# Mutating a nanobody against RNA polymerase subunit sigma-70

Target, RNA polymerase subunit sigma-70: MSKPRYKWWGYVKNIIRAYPELKSQAEELRRTSLTAVYGGAAVKRGDIADKVFQAAARELPRQEQREYEAVTEAIAATERYSNGVDRLKIIRLVYWNGGYTLEGAALSIPCGVASAWRWHGEFIKLVAGQLGFMD

Starting nanobody, numbered sequentially along the chain: QVQLVESGGGLVQAGGSLRLSCAASGSVSRIYRMGWYRQAPGKQRELVAAINSRGSIKYADSVKGRFTISRDNAKNTVYLQMNSLKPGDTAVYYCNLLQRANYNYYDYWGQGTQVTVSS

Backbone model:
Amino acid sequence: MSKPRYKWWGYVKNIIRAYPELKSQAEELRRTSLTAVYGGAAVKRGDIADKVFQAAARELPRQEQREYEAVTEAIAATERYSNGVDRLKIIRLVYWNGGYTLEGAALSIPCGVASAWRWHGEFIKLVAGQLGFMD
Amino acid sequence: QVQLVESGGGLVQAGGSLRLSCAASGSVSRIYRMGWYRQAPGKQRELVAAINSRGSIKYADSVKGRFTISRDNAKNTVYLQMNSLKPGDTAVYYCNLLQRANYNYYDYWGQGTQVTVSS
């Protein structure tokens, strides 16, 4: 079985499970930075440009930022498939909506269980590729 | 490494209230999220409510307006106030904690507490 040979498989699944939290924190960091720039009543126009540049540089810790970006890119790549909506529904149900089994998630869309298994594995490999784990 | 202890479940009539508690102990640093899931017999486990390290809260649509999650950061404890209970809320309720440690993510689960809502 080729999947047990990937030492990163479990780690990538964990990143996918944490993604909504990573996304929420990344968005909150952006929002807080923009509030600091615009909340300063005495900020001059030159100061606004500098603070906007600094706000745009605020990110999660480096490794968490890479993890967040990897899943974001995998989602975007999956959306480009003709069946991307169904593929992402499998991921949402399994990882983000309470931990459905793949079989349970497959019942929610017009696909066979074998397709759900394949789409799940393909999504994990997309994330792994973004992190540099695929050769 | 992290232990979760739930309390507060039980039998209640429809329209009643219960308050669940979940205390985390052990190596509890870098908690990303704590929350409650539930599972009724023959059904998939589902999220009920969660609160993250930044204080953001999510609820399942089926419990919005009836359930309230809150957190005591000093005690690493989360509470679920469940009001206007319905027979459909009958389930085992599990506490969950998502932690970042050792360059990885760990999910911890409590043993569960039964909530039974009689009609």
């Amino acid at each position: 079985m080729s999947k047990p040979r990937y030492k990163w498989w479990g780690y990538v699944k964990n990143i996918i499970r944490a993604y909504p939290e990573l996304k929420s924190q990344a968005e909150e960091l952006r929002r807080t930075s923009l509030t600091a720039v615009y909340g300063g009543a005495a900020v001059k126009r030159g100061d606004i440009a500098d603070k906007v540049f600094q706000a745009a540089a605020r990110e999660l810790p480096r490794q968490e930022q890479r993890e967040y970006e990897a899943v974001t890119e995998a989602i975007a790549a999956t959306e480009r498939y003709s069946n991307g909506v169904d593929r992402l529904k499998i991921i949402r149900l399994v990882y983000w909506n309470g931990g459905y089994t793949l079989e349970g998630a497959a019942l929610s869309i017009p696909c066979g269980v074998a397709s759900a298994w394949r789409w799940h594995g393909e999504f994990i490999k997309l994330v792994a590729g973004q992190l540099g784990f695929m050769d | 490494q992290v232990q979760l202890v739930e309390s507060g479940g039980g039998l209640v009539q429809a329209g009643g209230s219960l308050r669940l508690s979940c205390a985390a102990s052990g190596s509890v640093s870098r908690i990303y999220r704590m929350g409650w899931y539930r599972q009724a017999p023959g059904k998939q486990r589902e999220l009920v409510a969660a609160i993250n390290s930044r204080g953001s809260i999510k609820y399942a649509d089926s419990v919005k307006g009836r359930f309230t999650i809150s957190r005591d950061n000093a005690k690493n404890t989360v509470y679920l106030q469940m009001n206007s209970l319905k027979p459909g809320d009958t389930a085992v309720y599990y506490c969950n904690l998502l932690q970042r440690a050792n360059y990885n993510y760990y999910d911890y689960w409590g043993q569960g507490t039964q909530v039974t809502v009689s009609s």

All structures and binding changes here are computed predictions, not laboratory measurements.

## Trial 1: Tyr103→Lys/Asn104→Arg

In the binder's CDR3, Tyr103 grazes target Tyr11, and Asn104 hydrogen-bonds to target Asn14. In which direction do these mutations push predicted binding?

Result: Nowhere much, so the starting design remains the template, the best design so far. Lys103 still only grazes target Tyr11. Arg104 rests against that ring, perhaps offsetting the lost hydrogen bond.

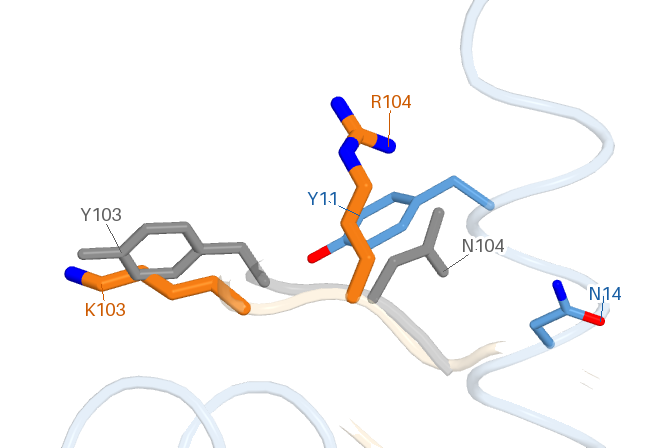
Tyr103→Lys/Asn104→Arg, with old side chains gray, new ones orange, and target Tyr11 and Asn14 blue. Only one of the repeated predictions is pictured each time, with dashes for its possible hydrogen bonds; some don't hold up in repeat predictions, and the text doesn't count them.

## Trial 2: Tyr105→Asp

CDR3's Tyr105 lies against target Asn14, Ile15, Ala18, Leu22 and Glu67, hydrogen-bonding to Glu67 and, through its backbone, Asn14. Does aspartate reduce the binder's predicted hold?

Result: Yes, greatly, and no reliable pose emerges. A short acid probably suits neither the nonpolar patch nor the neighboring glutamate.

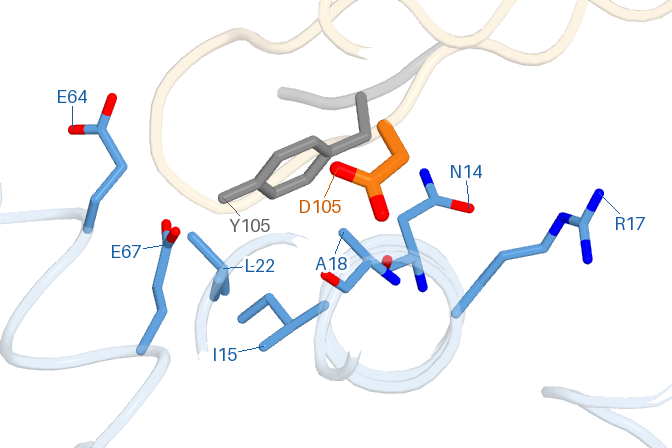
Tyr105→Asp laid onto the template's pose, with target Asn14, Ile15, Ala18, Leu22 and Glu67.

## Trial 3: Tyr103→Arg

Binder Tyr103 makes only glancing contact with target Tyr11. Does arginine weaken or strengthen the modelled association?

Result: It strengthens it, and Arg103 enters the template. It leans on and hydrogen-bonds to target Gln63, which its long, polar side chain seems well suited to reach. Binder Arg54 loses its packing against target Gln25.

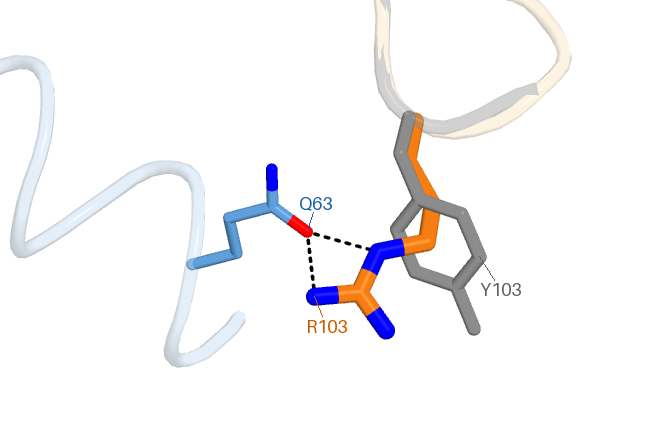
Tyr103→Arg beside target Gln63.

## Trial 4: Tyr105→Leu

Binder Tyr105 now covers target Asn14, Ile15, Ala18 and Glu67, with its hydrogen bonds intact. Is leucine expected to enhance or reduce affinity?

Result: Neither, and the template stands. Leu105 keeps the backbone bond and packing against target Asn14 and Ile15. Gains elsewhere, including a hydrogen bond from binder Arg33 to target Arg17's backbone, may balance the losses.

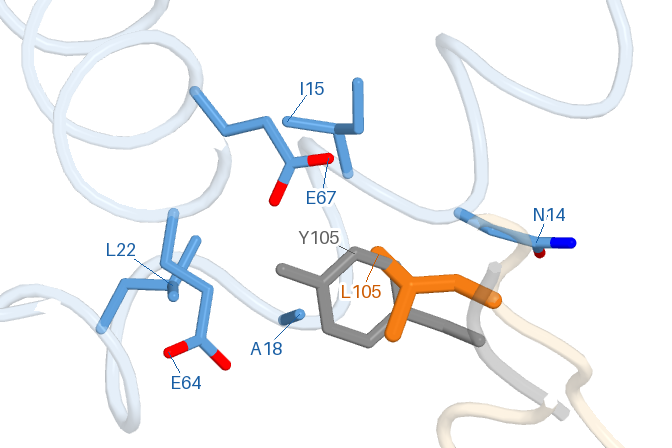
Tyr105→Leu among target Asn14, Ile15, Ala18 and Glu67.

## Trial 5: Tyr32→Ala/Arg103→Tyr

CDR1's Tyr32 rests on target Glu21 and Leu22 and hydrogen-bonds to Glu64, while binder Arg103 engages target Gln63. How is this variant predicted to fare against the template?

Result: Far worse, with no dependable pose. It differs from the starting design only by Ala32, suggesting that alanine is too small to support the interface there.

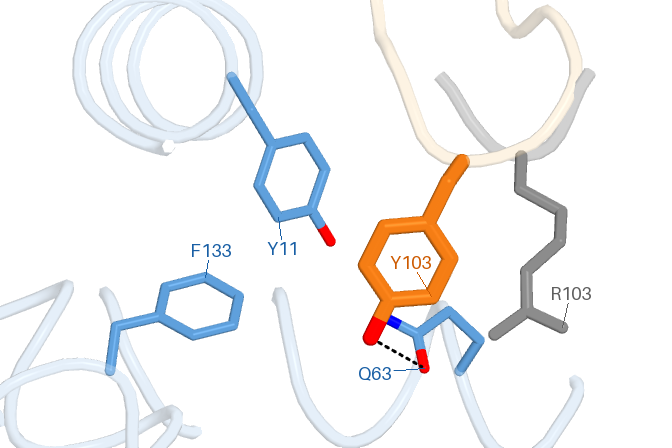
Arg103→Tyr with target Tyr11, Gln63 and Phe133.

## Trial 6: Tyr32→Leu/Arg54→Gly

Binder Tyr32 spans target Glu21, Leu22 and Glu64, and CDR2's Arg54 lies against target Glu28. What is the computed verdict on this pair?

Result: Strongly beneficial, and both mutations join the template. Leu32 touches target Glu21, while Gly54 has no lasting contact. Binder Arg45 gains a backbone-to-backbone hydrogen bond with target Gly99, and binder Tyr105 regains target Leu22. Smaller side chains may let the nanobody settle better, though neither mutation can be credited alone.

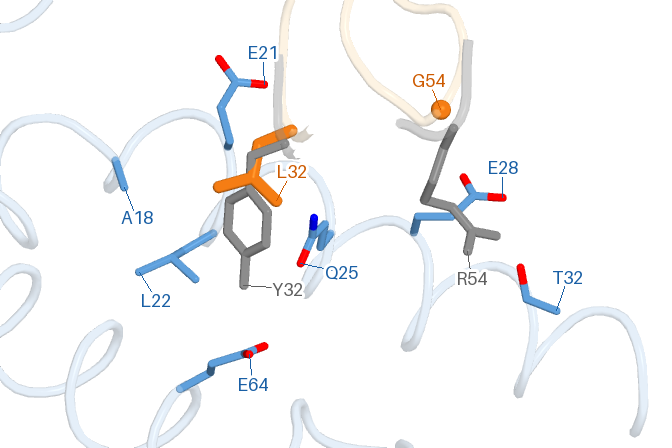
Tyr32→Leu/Arg54→Gly with target Glu21, Leu22, Glu28 and Glu64.

## Trial 7: Arg33→Phe/Arg103→Leu

CDR1's Arg33 forms a salt bridge with target Glu21 but sits near the like charge of target Arg17. Binder Arg103 hydrogen-bonds to target Gln63. Which way do these mutations push predicted binding?

Result: Sharply downward. Phe33 lies against target Arg17, Leu103 merely brushes target Tyr11, and the framework's bond to target Gly99 disappears. The lost polar contacts probably outweigh any relief from repulsion.

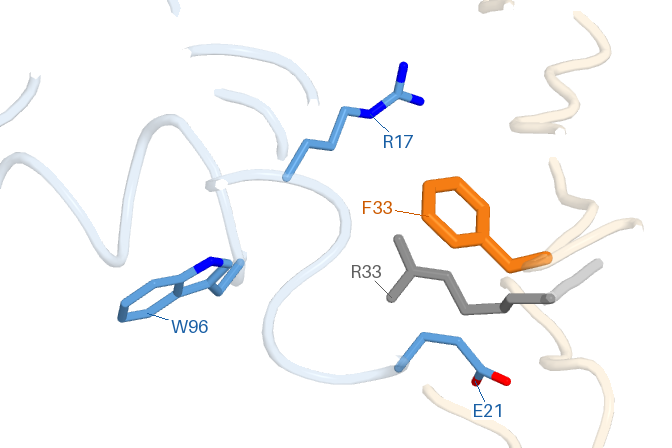
Arg33→Phe with target Arg17, Glu21 and Trp96.

## Trial 8: Asn96→Gly/Arg103→Tyr

In CDR3, Asn96 hydrogen-bonds to target Arg17, and Arg103 to target Gln63. Do these mutations loosen the modelled hold?

Result: Yes, considerably. Gly96 has no stable partner, Tyr103 only skims target Tyr11, and framework Tyr37 also loses its hydrogen bond to target Arg17. Either mutation, or both, could be responsible.

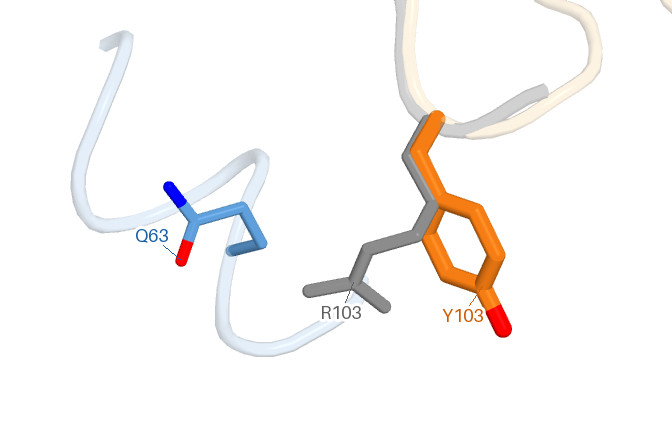
Arg103→Tyr beside target Gln63.

## Trial 9: Asn52→Tyr/Arg100→Phe

CDR2's Asn52 hydrogen-bonds to target Glu21 and Ser24. CDR3's Arg100 forms salt bridges with target Glu64 and Glu67 and a hydrogen bond with Gln63. Does this variant weaken or strengthen the predicted association?

Result: It weakens it severely, leaving no trustworthy pose. Bulky aromatic rings may fit poorly at one or both of these polar sites.

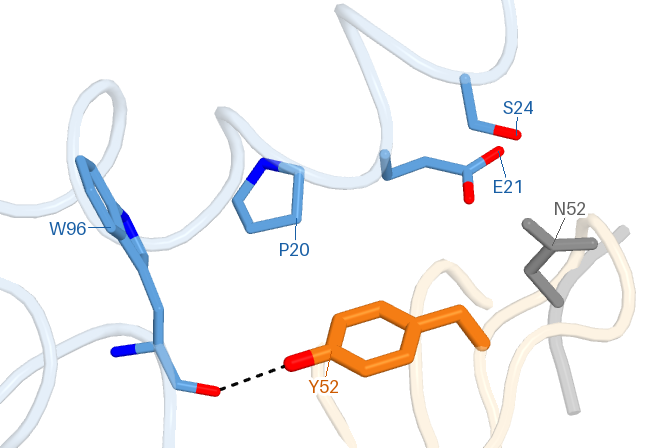
Asn52→Tyr with target Pro20, Glu21, Ser24 and Trp96.

## Trial 10: Tyr105→Phe

Binder Tyr105 covers the patch around target Ala18 and hydrogen-bonds to target Asn14 and Glu67. Is removing its hydroxyl expected to enhance or reduce affinity?

Result: A large reduction is expected. Phe105 still meets target Asn14, Ile15 and Ala18, but loses the hydrogen bonds and the packing against Leu22 and Glu67. The hydroxyl may anchor the ring, although leucine's tolerance in an earlier template shows that a hydroxyl is not always required.

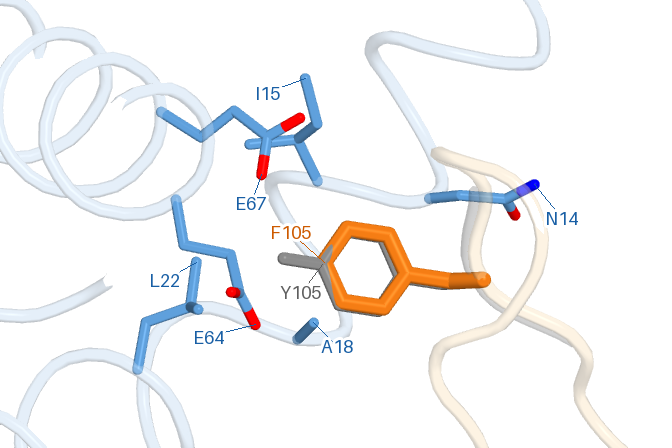
Tyr105→Phe among target Asn14, Ile15, Ala18, Leu22 and Glu67.

## Trial 11: Arg100→His

Binder Arg100 lies along target Glu64, pairs with its charge and Glu67's, and hydrogen-bonds to Gln63. How does histidine compare in the prediction?

Result: About equally, so the template keeps arginine. His100 retains only the packing against target Glu64, suggesting that this contact matters more than the salt bridges.

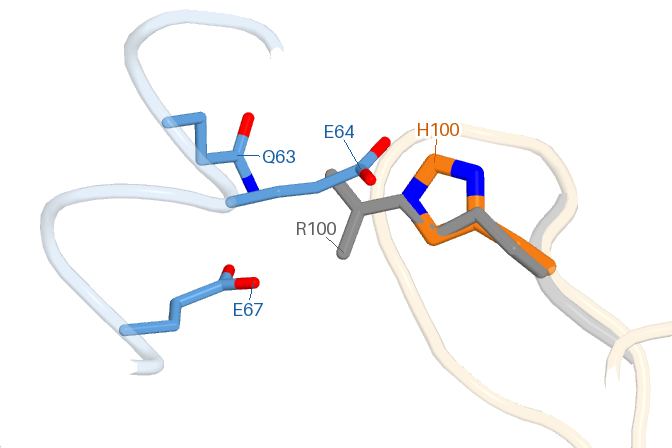
Arg100→His with target Gln63, Glu64 and Glu67.

## Trial 12: Asn52→Arg

Binder Asn52 makes hydrogen bonds to target Glu21 and Ser24. What is the predicted verdict on arginine?

Result: Detrimental. Arg52 gains a salt bridge with target Glu21, but the Ser24 bond goes, and binder Tyr37 and Asn96 lose their bonds to target Arg17. The longer side chain may disturb the surrounding polar network.

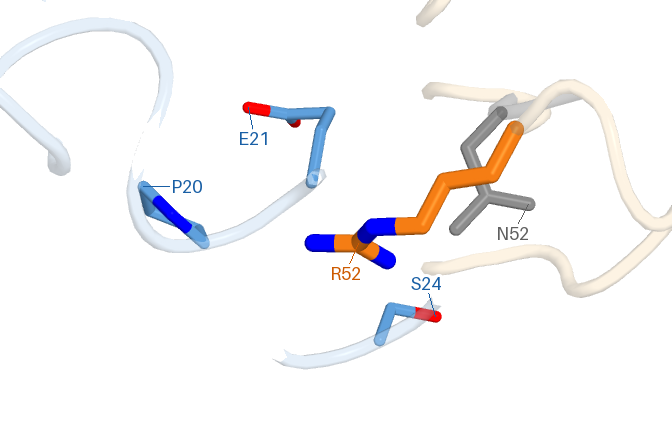
Asn52→Arg with target Pro20, Glu21 and Ser24.

## Trial 13: Arg30→Lys/Asn96→Lys

CDR1's Arg30 forms a salt bridge with target Glu64, and binder Asn96 hydrogen-bonds to target Arg17. Where do the lysines push computed binding?

Result: Far downward. Neither holds a steady contact, and binder Arg33 loses its salt bridge to target Glu21. Lys30 may lack arginine's reach, and target Arg17 may repel Lys96, but the effects cannot be separated.

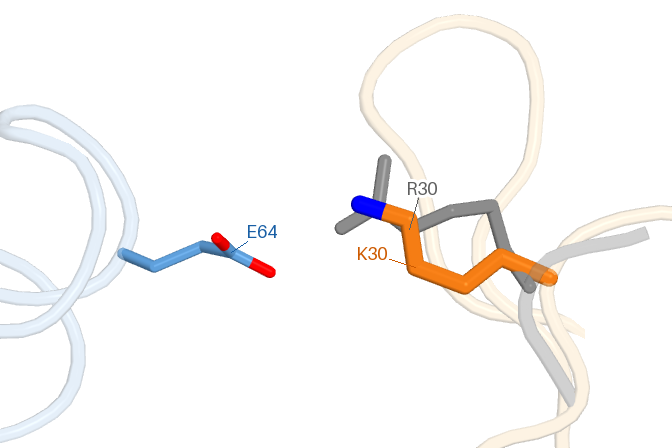
Arg30→Lys beside target Glu64.

## Trial 14: Arg100→Val/Asn104→Ser

Binder Arg100 engages target Gln63, Glu64 and Glu67, while binder Asn104 touches target Tyr11 and hydrogen-bonds to Asn14. Does this pair reduce the expected hold?

Result: Yes, by a wide margin. Val100 scarcely reaches target Glu64, and Ser104 has no lasting contact. One or both replacements are probably too short.

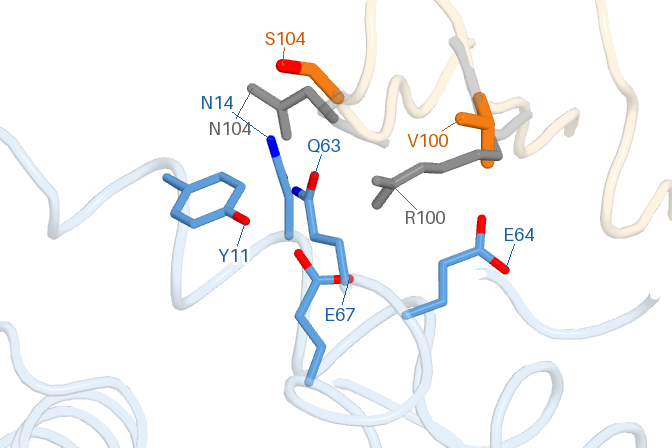
Arg100→Val/Asn104→Ser with target Tyr11, Asn14, Gln63, Glu64 and Glu67.

## Trial 15: Gly54→Arg/Asp107→Ser

Binder Gly54 has no regular partner, while CDR3's Asp107 forms a salt bridge with target Arg17. Does this variant weaken or strengthen the modelled association?

Result: It strengthens it and becomes the template. The pose shifts, with Arg54 lying against target Gln25 and Leu29 and Ser107 making no steady contact. Binder Leu32 and Asn52 also engage target Gln25, and framework Gln44 hydrogen-bonds to target Tyr100. These gains plausibly outweigh the losses at target Arg17, with credit going to the pair.

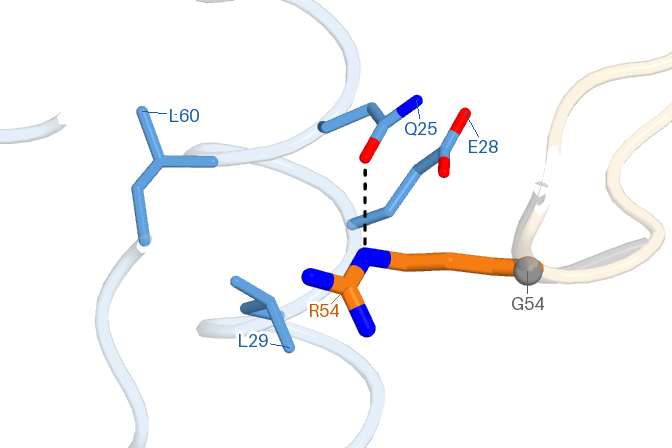
Gly54→Arg, the old binder laid onto the new pose, with target Gln25, Glu28, Leu29 and Leu60.

## Trial 16: Arg54→Asp/Tyr105→Val

Binder Arg54 rests on target Gln25 and Leu29, and binder Tyr105 spans target Asn14, Ile15, Ala18, Leu22 and Glu67. Are these mutations expected to enhance or reduce affinity?

Result: A steep reduction is expected. In a different pose, Asp54 forms a salt bridge with target Arg58, and Val105 meets target Ala18, Glu21 and Leu22. These contacts apparently cannot replace the original packing and hydrogen bonds.

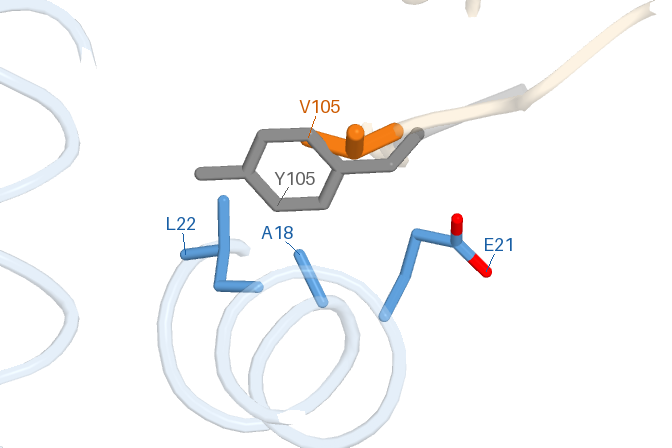
Tyr105→Val, the old binder laid onto the new pose, with target Ala18, Glu21 and Leu22.

## Trial 17: Leu32→Asn/Ser56→Lys

Binder Leu32's backbone hydrogen-bonds to target Gln25, and CDR2's Ser56 bonds to target Glu28. How is this variant predicted to fare?

Result: Much worse. Asn32 sits against target Glu21, Lys56 only brushes target Ser24, and binder Asn52 slips off target Gln25. Losing contacts along this helix may explain the drop, whichever mutation causes it.

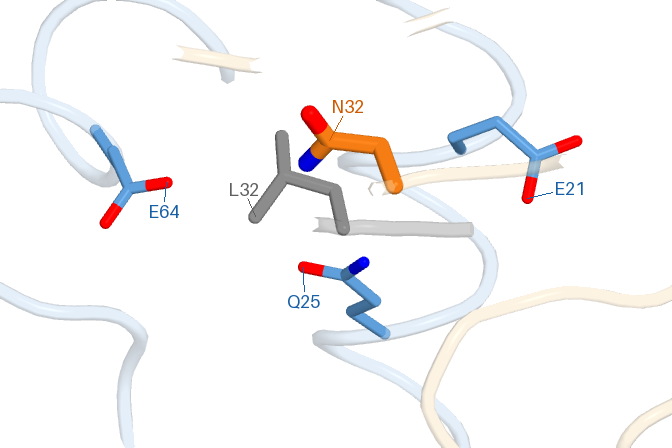
Leu32→Asn with target Glu21, Gln25 and Glu64.

## The final design: Tyr32→Leu/Tyr103→Arg/Asp107→Ser

The best design comes from trial 15, with position 54 restored to arginine. It has a confidently modelled interface and is predicted to bind far better than the starting nanobody.

Final sequence: QVQLVESGGGLVQAGGSLRLSCAASGSVSRILRMGWYRQAPGKQRELVAAINSRGSIKYADSVKGRFTISRDNAKNTVYLQMNSLKPGDTAVYYCNLLQRANRNYYSYWGQGTQVTVSS

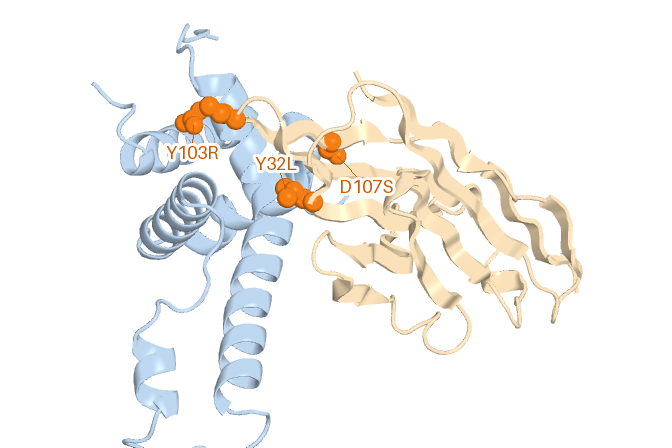
The final complex, with the target pale blue, the binder pale orange, and side chains differing from the start as orange spheres.

## What this target wants from a binder

In CDR3, the predictions favor Tyr105, which combines packing on target Ile15, Ala18 and Leu22 with hydrogen bonds to Asn14 and Glu67. Binder Leu98 adds packing against target Ala18 and Glu21, and binder Asn104 bonds to target Asn14. Position 100 appears to need a side chain that lies against target Glu64, as arginine and histidine do. Arg103 helps when introduced, although its contact with target Gln63 is not retained in the final interface.

In CDR1, the favored design keeps Arg30 and Arg33 opposite target Glu64 and Glu21, with a medium-sized leucine at 32. In CDR2, small polar Asn52, Ser53 and Ser56 hydrogen-bond along target Glu21, Gln25 and Glu28, while the binder's long Arg54 reaches target Leu29. Framework Gln44 holds target Tyr100.

The predictions argue against aspartate or phenylalanine at binder position 105, arginine at 52 and alanine at 32. Paired mutations also caution, less conclusively, against replacing Arg30 or Arg33, or putting valine or phenylalanine at 100. Salt bridges alone are a poor guide, since predicted binding here can fall when one is gained and rise when one is lost.